Q: The target is the rice two-component response regulator ORR12: MSSPHVLVVDDTLVDRHVVSMALMRHNVRVTAVESVMQALMFLDSEHDVNMIVSDYCMPDMTGYDLLMEVKKSPKLAHLPVVIASSDNIPERIRKCLDGGAKDYILKPVKIVDLPRILNYI

The starting antibody Fv, numbered sequentially along each chain, is: VH: QVQLVQSGAEVKKPGASVKVSCKASGYIFTFYGLHWVRQAPGQGLEWMGRISVAFDLTKYAPRLQDRVTMTRDTSTSTVYMELSSLRSEDTAVYYCARLAFSGRSYWGQGTTVTVSS VL: DVVMTQSPLSLPVTLGQPASISCKSSQSLDDLITVPQLNWFQQRPGQSPRRLIYEISKRASGVPDRFSGSGSGTDFTLKISRVEAEDVGVYYCMQSRFVTLTFGQGTRLEIK

In silico complex, binder last:
Amino acid sequence: MSSPHVLVVDDTLVDRHVVSMALMRHNVRVTAVESVMQALMFLDSEHDVNMIVSDYCMPDMTGYDLLMEVKKSPKLAHLPVVIASSDNIPERIRKCLDGGAKDYILKPVKIVDLPRILNYI
Amino acid sequence: QVQLVQSGAEVKKPGASVKVSCKASGYIFTFYGLHWVRQAPGQGLEWMGRISVAFDLTKYAPRLQDRVTMTRDTSTSTVYMELSSLRSEDTAVYYCARLAFSGRSYWGQGTTVTVSS
Amino acid sequence: DVVMTQSPLSLPVTLGQPASISCKSSQSLDDLITVPQLNWFQQRPGQSPRRLIYEISKRASGVPDRFSGSGSGTDFTLKISRVEAEDVGVYYCMQSRFVTLTFGQGTRLEIK
């Protein structure tokens, strides 16, 4: 049995690295990508991803756009999606949760957040 | 088995457009994206772009972005690549391919497009 | 765009002898945590390409174990331990680390 595999989507190198290293400390396999397009290209293949953790604000497409594409895909709709964002905007939080995100977490993602995130797997 | 079958050879004049089709079979069409790759005579492979069938999203090589369009028809399991404003340097064999990030790749038989005056 | 540079461009080899092809990228293909996305393709005369290697060193299904890949960062190598007649063709590296994919210019392998 292999450890859980999380796809991390964040266009900012530092933020992408922080989330990924935190997950790996909990024995999670991580694939990190820097855009929604790159994430969709990865998901458009054979993969064993168990969860997606995505930033919201990214060039061209948002984490909400990724969430919508994942949730409407019969192949991918079962994947839990967690949004990590710098912005505490109630309307955006509600939009993501109503769209099927499992959670919306304010960056920086903290060690205390990880058990909550990983419970969605 | 996975098969990608492309439309036949085309001869075009400069300034025209060409539309090449790629019909997929042997797998769930919407589960995988498709790429287009071309090869001029005696030259190497050039990636033109990709289309996500599931998401109907495209990404094109920057050199071709102004002239290339990729579309899909899920009812016929077919992807299309259209290249406009053809030039003699567009003479090439055009391949469609299923290029997952891992494992085996699957390629069409190629479509020869000749652009000559 | 990430430029992929292969050497040599032409590689004559005696049957049964090893062959080695270098591929260098203009940008690192490593991220601390991103799975390396370096591929090798083979194109036999008159045929469509096929993938030999993905993720730097993993052989695609049906590829003989005489083919191996290695490397990191910007420097990658494809090796054929014992060249056979069926290995004649052109070999391409390709990076898929970024959203825009790019191929190397190709290495033509010929039997002396």

A: All structures here, and all verdicts on whether a mutation helps, hurts or spares binding, are computed rather than measured.

Q: Round one is H:Y32K+L:I33L, with H: and L: marking the heavy and light chains and target residues left unprefixed. H:Tyr32 rests against Ser45 and Glu46, and L:Ile33 against Ser20, Met24 and Ala32. What happens?

A: The pair is predicted to bind worse and is dropped. H:Lys32 forms a salt bridge with Glu46 but sits near Lys75, while L:Leu33 trades Ala32 for His17. Repulsion between the lysines may contribute, though neither mutation is isolated.

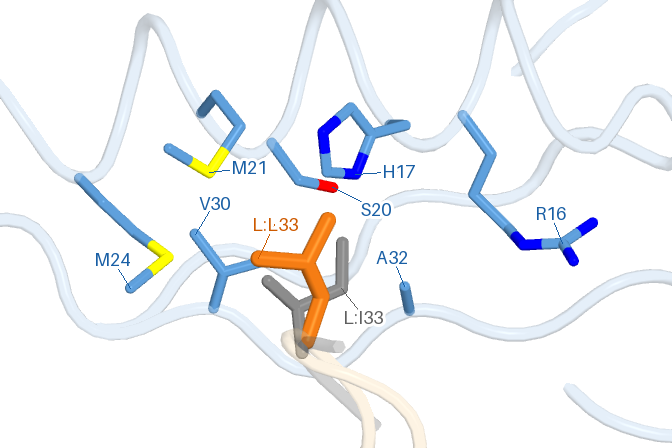
L:I33L is shown near His17, Ser20, Met24 and Ala32, with the old side chain gray, the new one orange and target residues blue. These views use one predicted model apiece and draw its polar contacts as dashes; some don't hold up in repeat predictions, and the text doesn't count them.

Q: What about H:Y32G+L:F98G? This removes the ring beside Ser45 and Glu46, and another that grazes Glu34 and Gln38.

A: Predicted binding hardly moves, so the start remains the incumbent. H:Gly32 makes a backbone hydrogen bond with Asp44, perhaps offsetting the lost packing, and L:Gly98 only brushes Gln38.

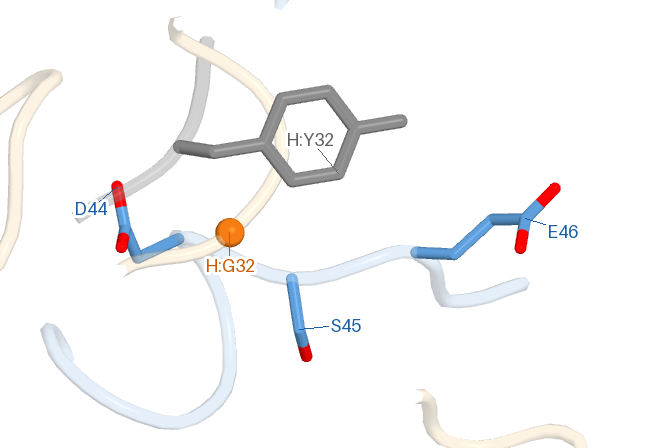
H:Y32G is shown with Asp44, Ser45 and Glu46.

Q: H:Phe101 lies against Met41 and Phe42. How does H:F101Y fare?

A: It is predicted to bind better and becomes the incumbent. H:Tyr101 keeps Phe42 and exchanges Met41 for Ser45. Tyrosine plausibly suits this boundary between nonpolar and polar surface.

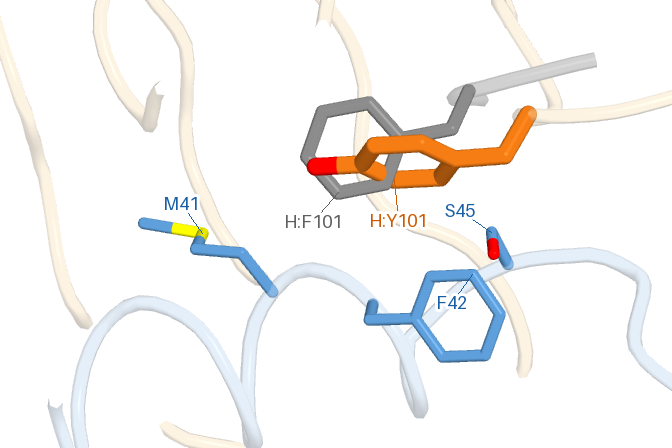
H:F101Y appears beside Met41, Phe42 and Ser45.

Q: L:Ile33 now touches His17, Ser20 and Val30. Does shortening it with L:I33V matter?

A: The mutation is computed to be neutral and is not kept. Valine retains His17 and Ser20 and picks up Met21, so a smaller branched side chain seems sufficient.

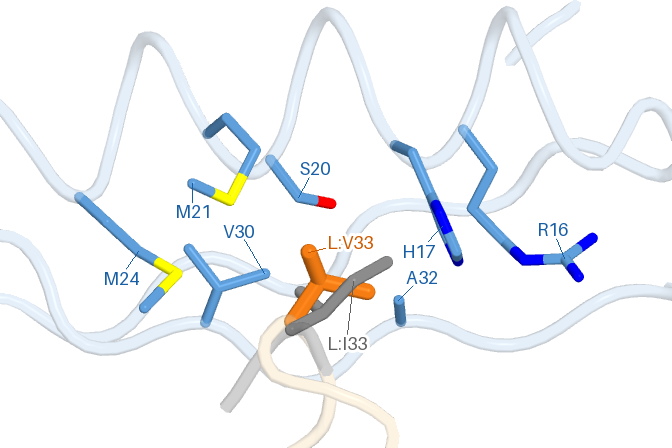
L:I33V is drawn with His17, Ser20, Met21 and Val30.

Q: Next is H:R98H+L:T34I. H:Arg98 just reaches Glu46, and L:Thr34 skims Val30 and Thr31.

A: Together they are computed to be unfavorable, and the incumbent stays. L:Ile34 settles against Arg16, Ala32 and Val33, but H:His98 has no stable contact and H:Gly33 loses its backbone hydrogen bond with Asp44. The heavy chain's losses may outweigh the new packing.

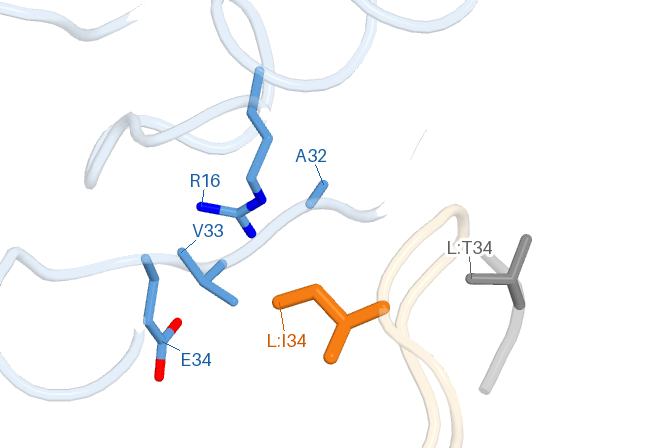
L:T34I is shown near Arg16, Ala32 and Val33, with the old binder overlaid on the new pose.

Q: H:Phe31 leans on Lys75 and hydrogen-bonds to it through the backbone. What does H:F31D do?

A: This variant is predicted to bind worse and is set aside. H:Asp31 still touches Lys75, but its backbone hydrogen bond disappears and no salt bridge forms. An opposite charge alone apparently does not compensate.

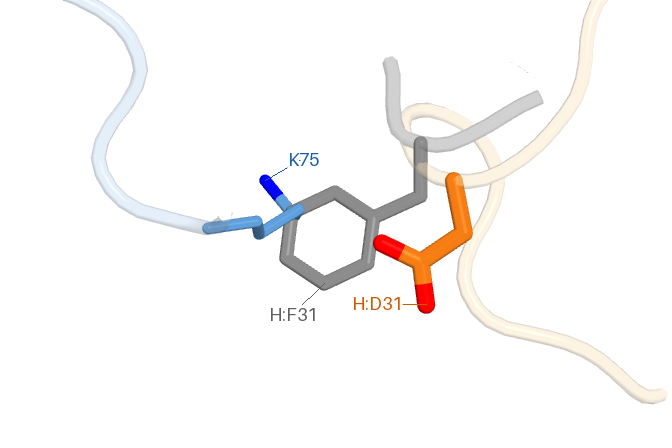
H:F31D is shown beside Lys75.

Q: And L:T34M, replacing the threonine that skims Val30 and Thr31?

A: Modelled binding stays level, leaving the incumbent in place. Methionine lies against Ala32 and Val33, while H:Tyr101 loses Ser45, so gain and loss may cancel.

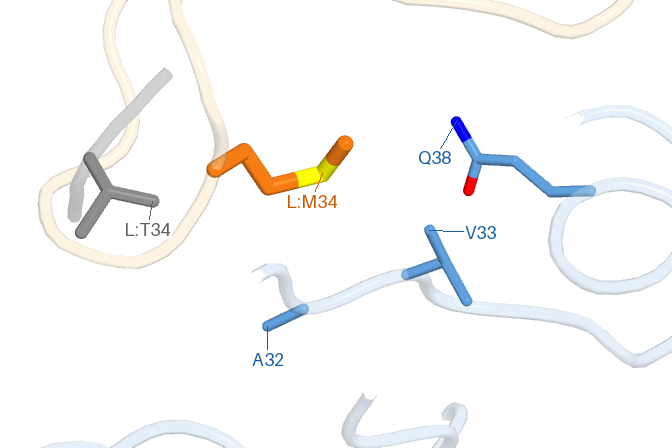
L:T34M appears with Ala32, Val33 and Gln38, the old binder superimposed on the new pose.

Q: H:Y101P takes away the aromatic ring touching Phe42 and Ser45. What follows?

A: Little changes in predicted binding, and tyrosine stays. Proline touches the same two residues, suggesting that covering this patch matters more than having an aromatic ring or hydroxyl.

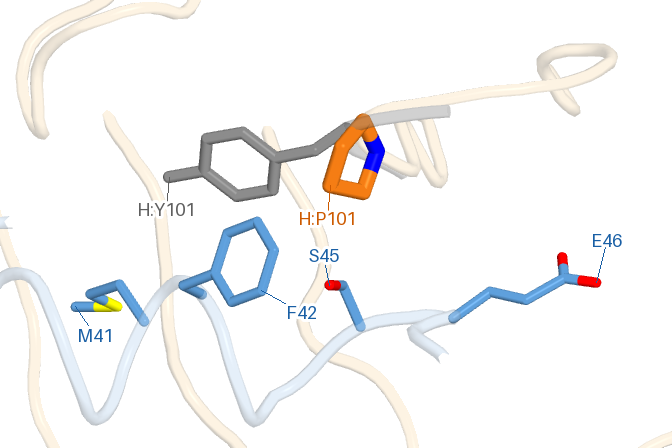
H:Y101P is drawn with Met41, Phe42, Ser45 and Glu46.

Q: In the incumbent, L:Val99 contacts Met37 and Gln38. What about L:V99L?

A: Leucine is computed to be favorable and is carried forward. It keeps both contacts and adds Met41, probably because its extra length reaches further across the nonpolar face of this helix.

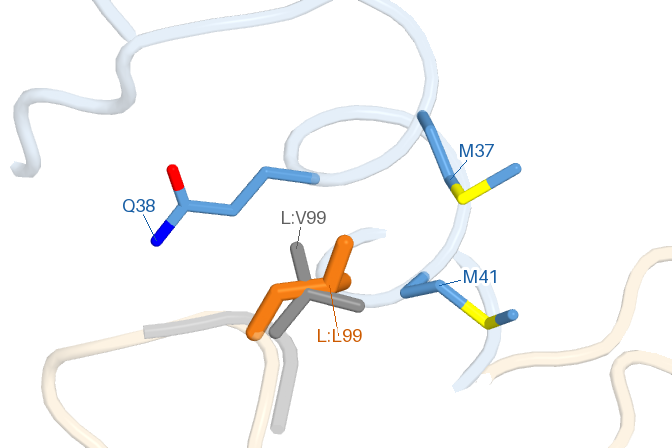
L:V99L is shown against Met37, Gln38 and Met41.

Q: H:F31Y adds a hydroxyl to the ring beside Lys75. Does that register?

A: The prediction is a tie, so it is not adopted. Tyrosine preserves both the packing and the backbone hydrogen bond with Lys75, and its hydroxyl seems to find no partner.

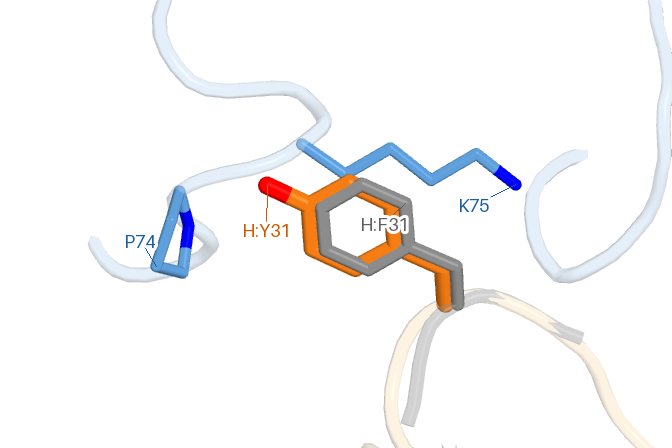
H:F31Y appears beside Pro74 and Lys75.

Q: L:Thr34 now makes only glancing contact with Val30 and Ala32. How does L:T34S compare?

A: It is predicted to bind about as well, and threonine remains. Serine hydrogen-bonds to the backbone of both residues, but such bonds may merely replace ones made with water.

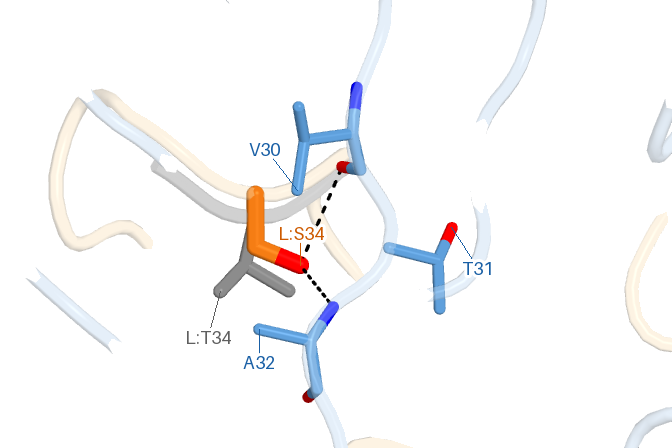
L:T34S is drawn with Val30, Thr31 and Ala32.

Q: Then comes H:F31D+H:A100G. H:Phe31 still holds Lys75, and H:Ala100 brushes Ser45 and Glu46.

A: This pair is predicted to bind slightly better and becomes the incumbent. H:Asp31 now keeps both the packing and the backbone hydrogen bond with Lys75, while H:Gly100 grazes Ser45. Since H:F31D alone is computed to be unfavorable in the earlier round, context seems to matter, whether from glycine's flexibility or the intervening L:V99L.

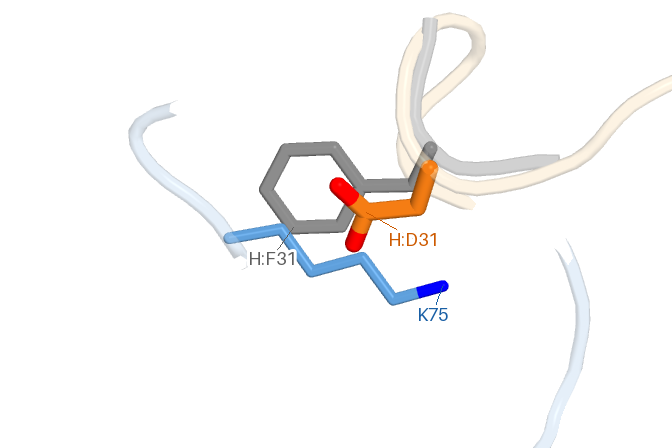
H:F31D is drawn next to Lys75.

Q: With L:Ile33 against His17, Ser20 and Met21, what does L:I33V do on this incumbent?

A: Again it is computed to be neutral, and isoleucine stays. Valine touches all three plus Met24, so either side chain apparently covers this helix adequately.

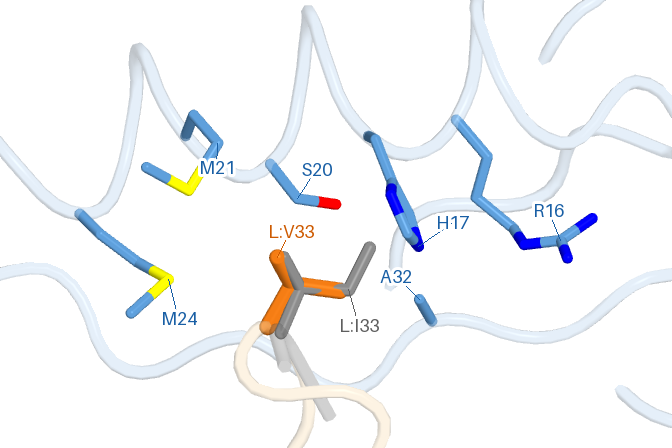
L:I33V appears with His17, Ser20, Met21 and Met24.

Q: L:Leu99 spans Met37, Gln38 and Met41. What comes of L:L99H?

A: Predicted binding holds steady, and leucine is retained. Histidine gives up Met37 but keeps Gln38 and Met41, which fits the idea that reaching Met41 is what counts. New hydrogen bonds from H:Arg50 to Ser45 and the Met41 backbone may also compensate.

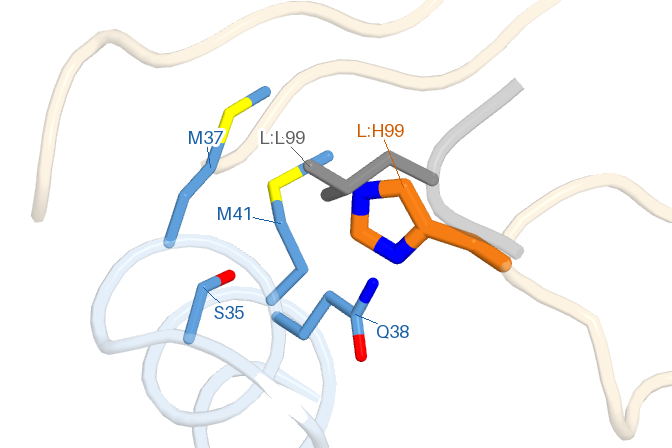
L:L99H is shown with Met37, Gln38 and Met41.

Q: How about H:R104E+L:F98P? H:Arg104 forms a salt bridge with Glu46, and L:Phe98 lightly touches Glu34 and Gln38.

A: The combination is computed to be slightly favorable, and both mutations are kept. H:Glu104 loses the bridge and scarcely meets Glu46, while L:Pro98 nestles against Val33 and Gln38. Proline's packing and rigidity might outweigh the lost bridge, but the two effects cannot be separated.

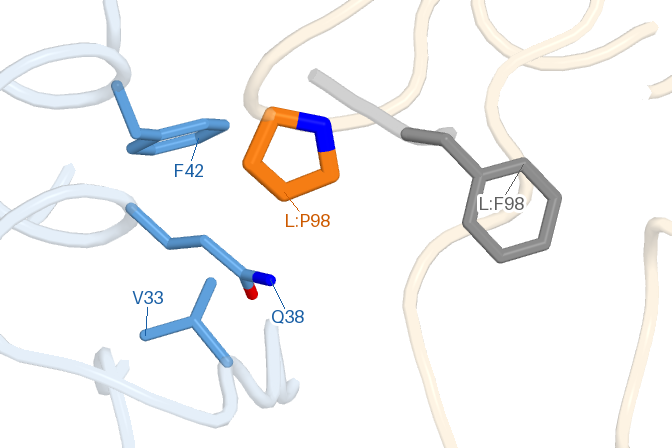
L:F98P is shown with Val33, Gln38 and Phe42, the old binder overlaid on the new pose.

Q: L:L32G+L:I33V trims two neighbors. L:Leu32 only grazes Met24, whereas L:Ile33 covers His17, Ser20, Met21 and Met24. What is the result?

A: No real difference is predicted, so the incumbent stands. Glycine still grazes Met24, and valine keeps all but Met21. The leucine side chain appears dispensable.

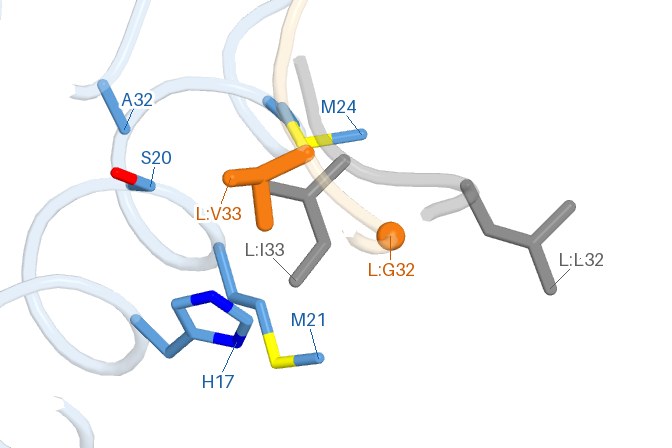
L:L32G+L:I33V is drawn with His17, Ser20, Met21 and Met24.

Q: H:Ser52 sits against Asp44 and hydrogen-bonds to it, while H:Thr58 brushes Met37 and Met41. What does H:S52H+H:T58I give?

A: It is predicted to bind far worse and is discarded. H:His52 still bonds to Asp44 and also touches Met41, H:Ile58 has no lasting contact, and H:Arg98 loses its salt bridge with Glu46. A bulkier histidine could shift the fit, but the contacts do not explain so large a drop, and either mutation could be responsible.

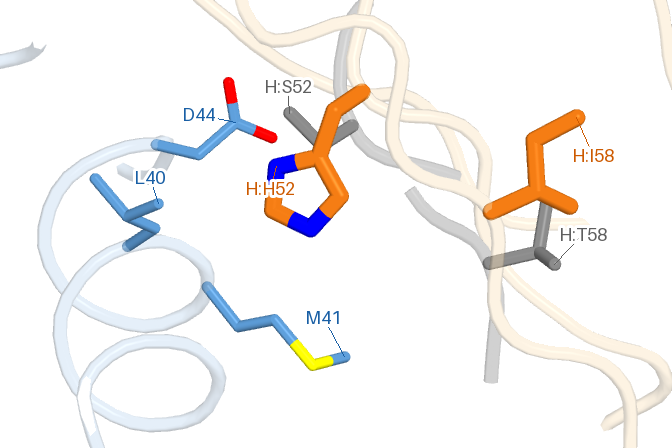
H:S52H+H:T58I appears with Leu40, Met41 and Asp44.

Q: L:Val35 contacts His5, Arg29 and Val30, and pairs with the Val30 backbone. What about L:V35I?

A: Computed binding is essentially unchanged, and valine stays. Isoleucine reproduces those contacts, so its extra carbon seems to add little along this strand.

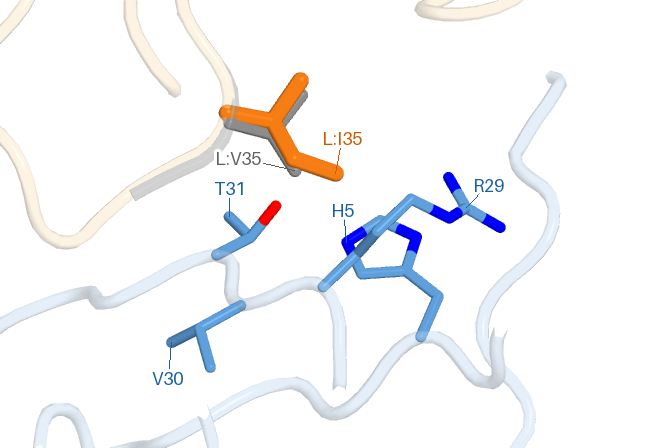
L:V35I is shown beside His5, Arg29, Val30 and Thr31.

Q: H:Ser102 makes a backbone hydrogen bond with Glu46 and touches His47. How does H:S102H fare?

A: Histidine is computed to be unfavorable and is not kept. It touches His47 and Asp48 but loses that backbone bond, suggesting that its bulk disturbs the loop's close approach.

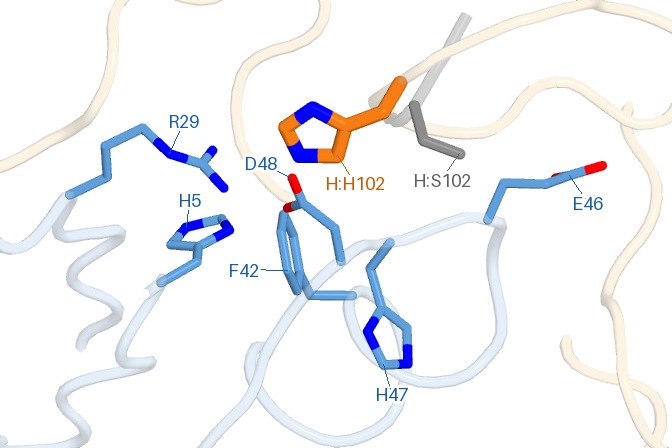
H:S102H is drawn with Glu46, His47 and Asp48.

Q: Which design comes out best overall?

A: The incumbent carrying H:F31D+H:A100G+H:F101Y+H:R104E+L:F98P+L:V99L is predicted to bind far better than the start, with a confidently modelled interface. Its sequence is: VH: QVQLVQSGAEVKKPGASVKVSCKASGYIFTDYGLHWVRQAPGQGLEWMGRISVAFDLTKYAPRLQDRVTMTRDTSTSTVYMELSSLRSEDTAVYYCARLGYSGESYWGQGTTVTVSS VL: DVVMTQSPLSLPVTLGQPASISCKSSQSLDDLITVPQLNWFQQRPGQSPRRLIYEISKRASGVPDRFSGSGSGTDFTLKISRVEAEDVGVYYCMQSRPLTLTFGQGTRLEIK

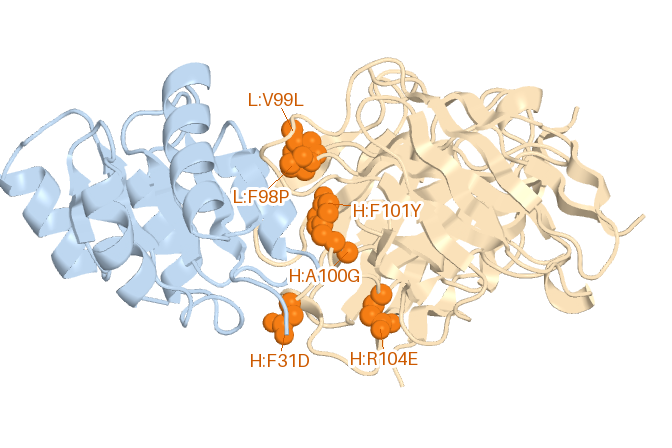
The whole final complex shows the target in pale blue, the binder in pale orange and side chains differing from the start as orange spheres.

Q: What does this target want from a binder?

A: The predictions favor covering the helix from Met37 to Asp44 and the loop after it. The clearest single gains come from L:Leu99, long enough to reach Met41, and H:Tyr101, spanning Phe42 and Ser45; histidine and proline, respectively, do about as well. H:Phe55, H:Leu57 and L:Pro98 add nonpolar packing.

Around that patch, the predictions favor close polar contacts: H:Gly33 and H:Ser52 with Asp44, H:Arg50 with Ser45, H:Arg98 and the H:Ser102 backbone with Glu46, and the H:Asp31 backbone with Lys75. On the light chain, either isoleucine or valine suits L:33 over the His17 to Met24 helix and L:35 beside Val30, while L:34 tolerates threonine, serine or methionine.

They argue against enlarging H:Ser102 to histidine, and against counting on an acidic residue alone to exploit Lys75. Paired mutations also suggest caution with lysine at H:32, bulk at H:52 and the loss of H:Arg98, though their partners may share the blame. Extra contacts alone often leave predicted binding unchanged.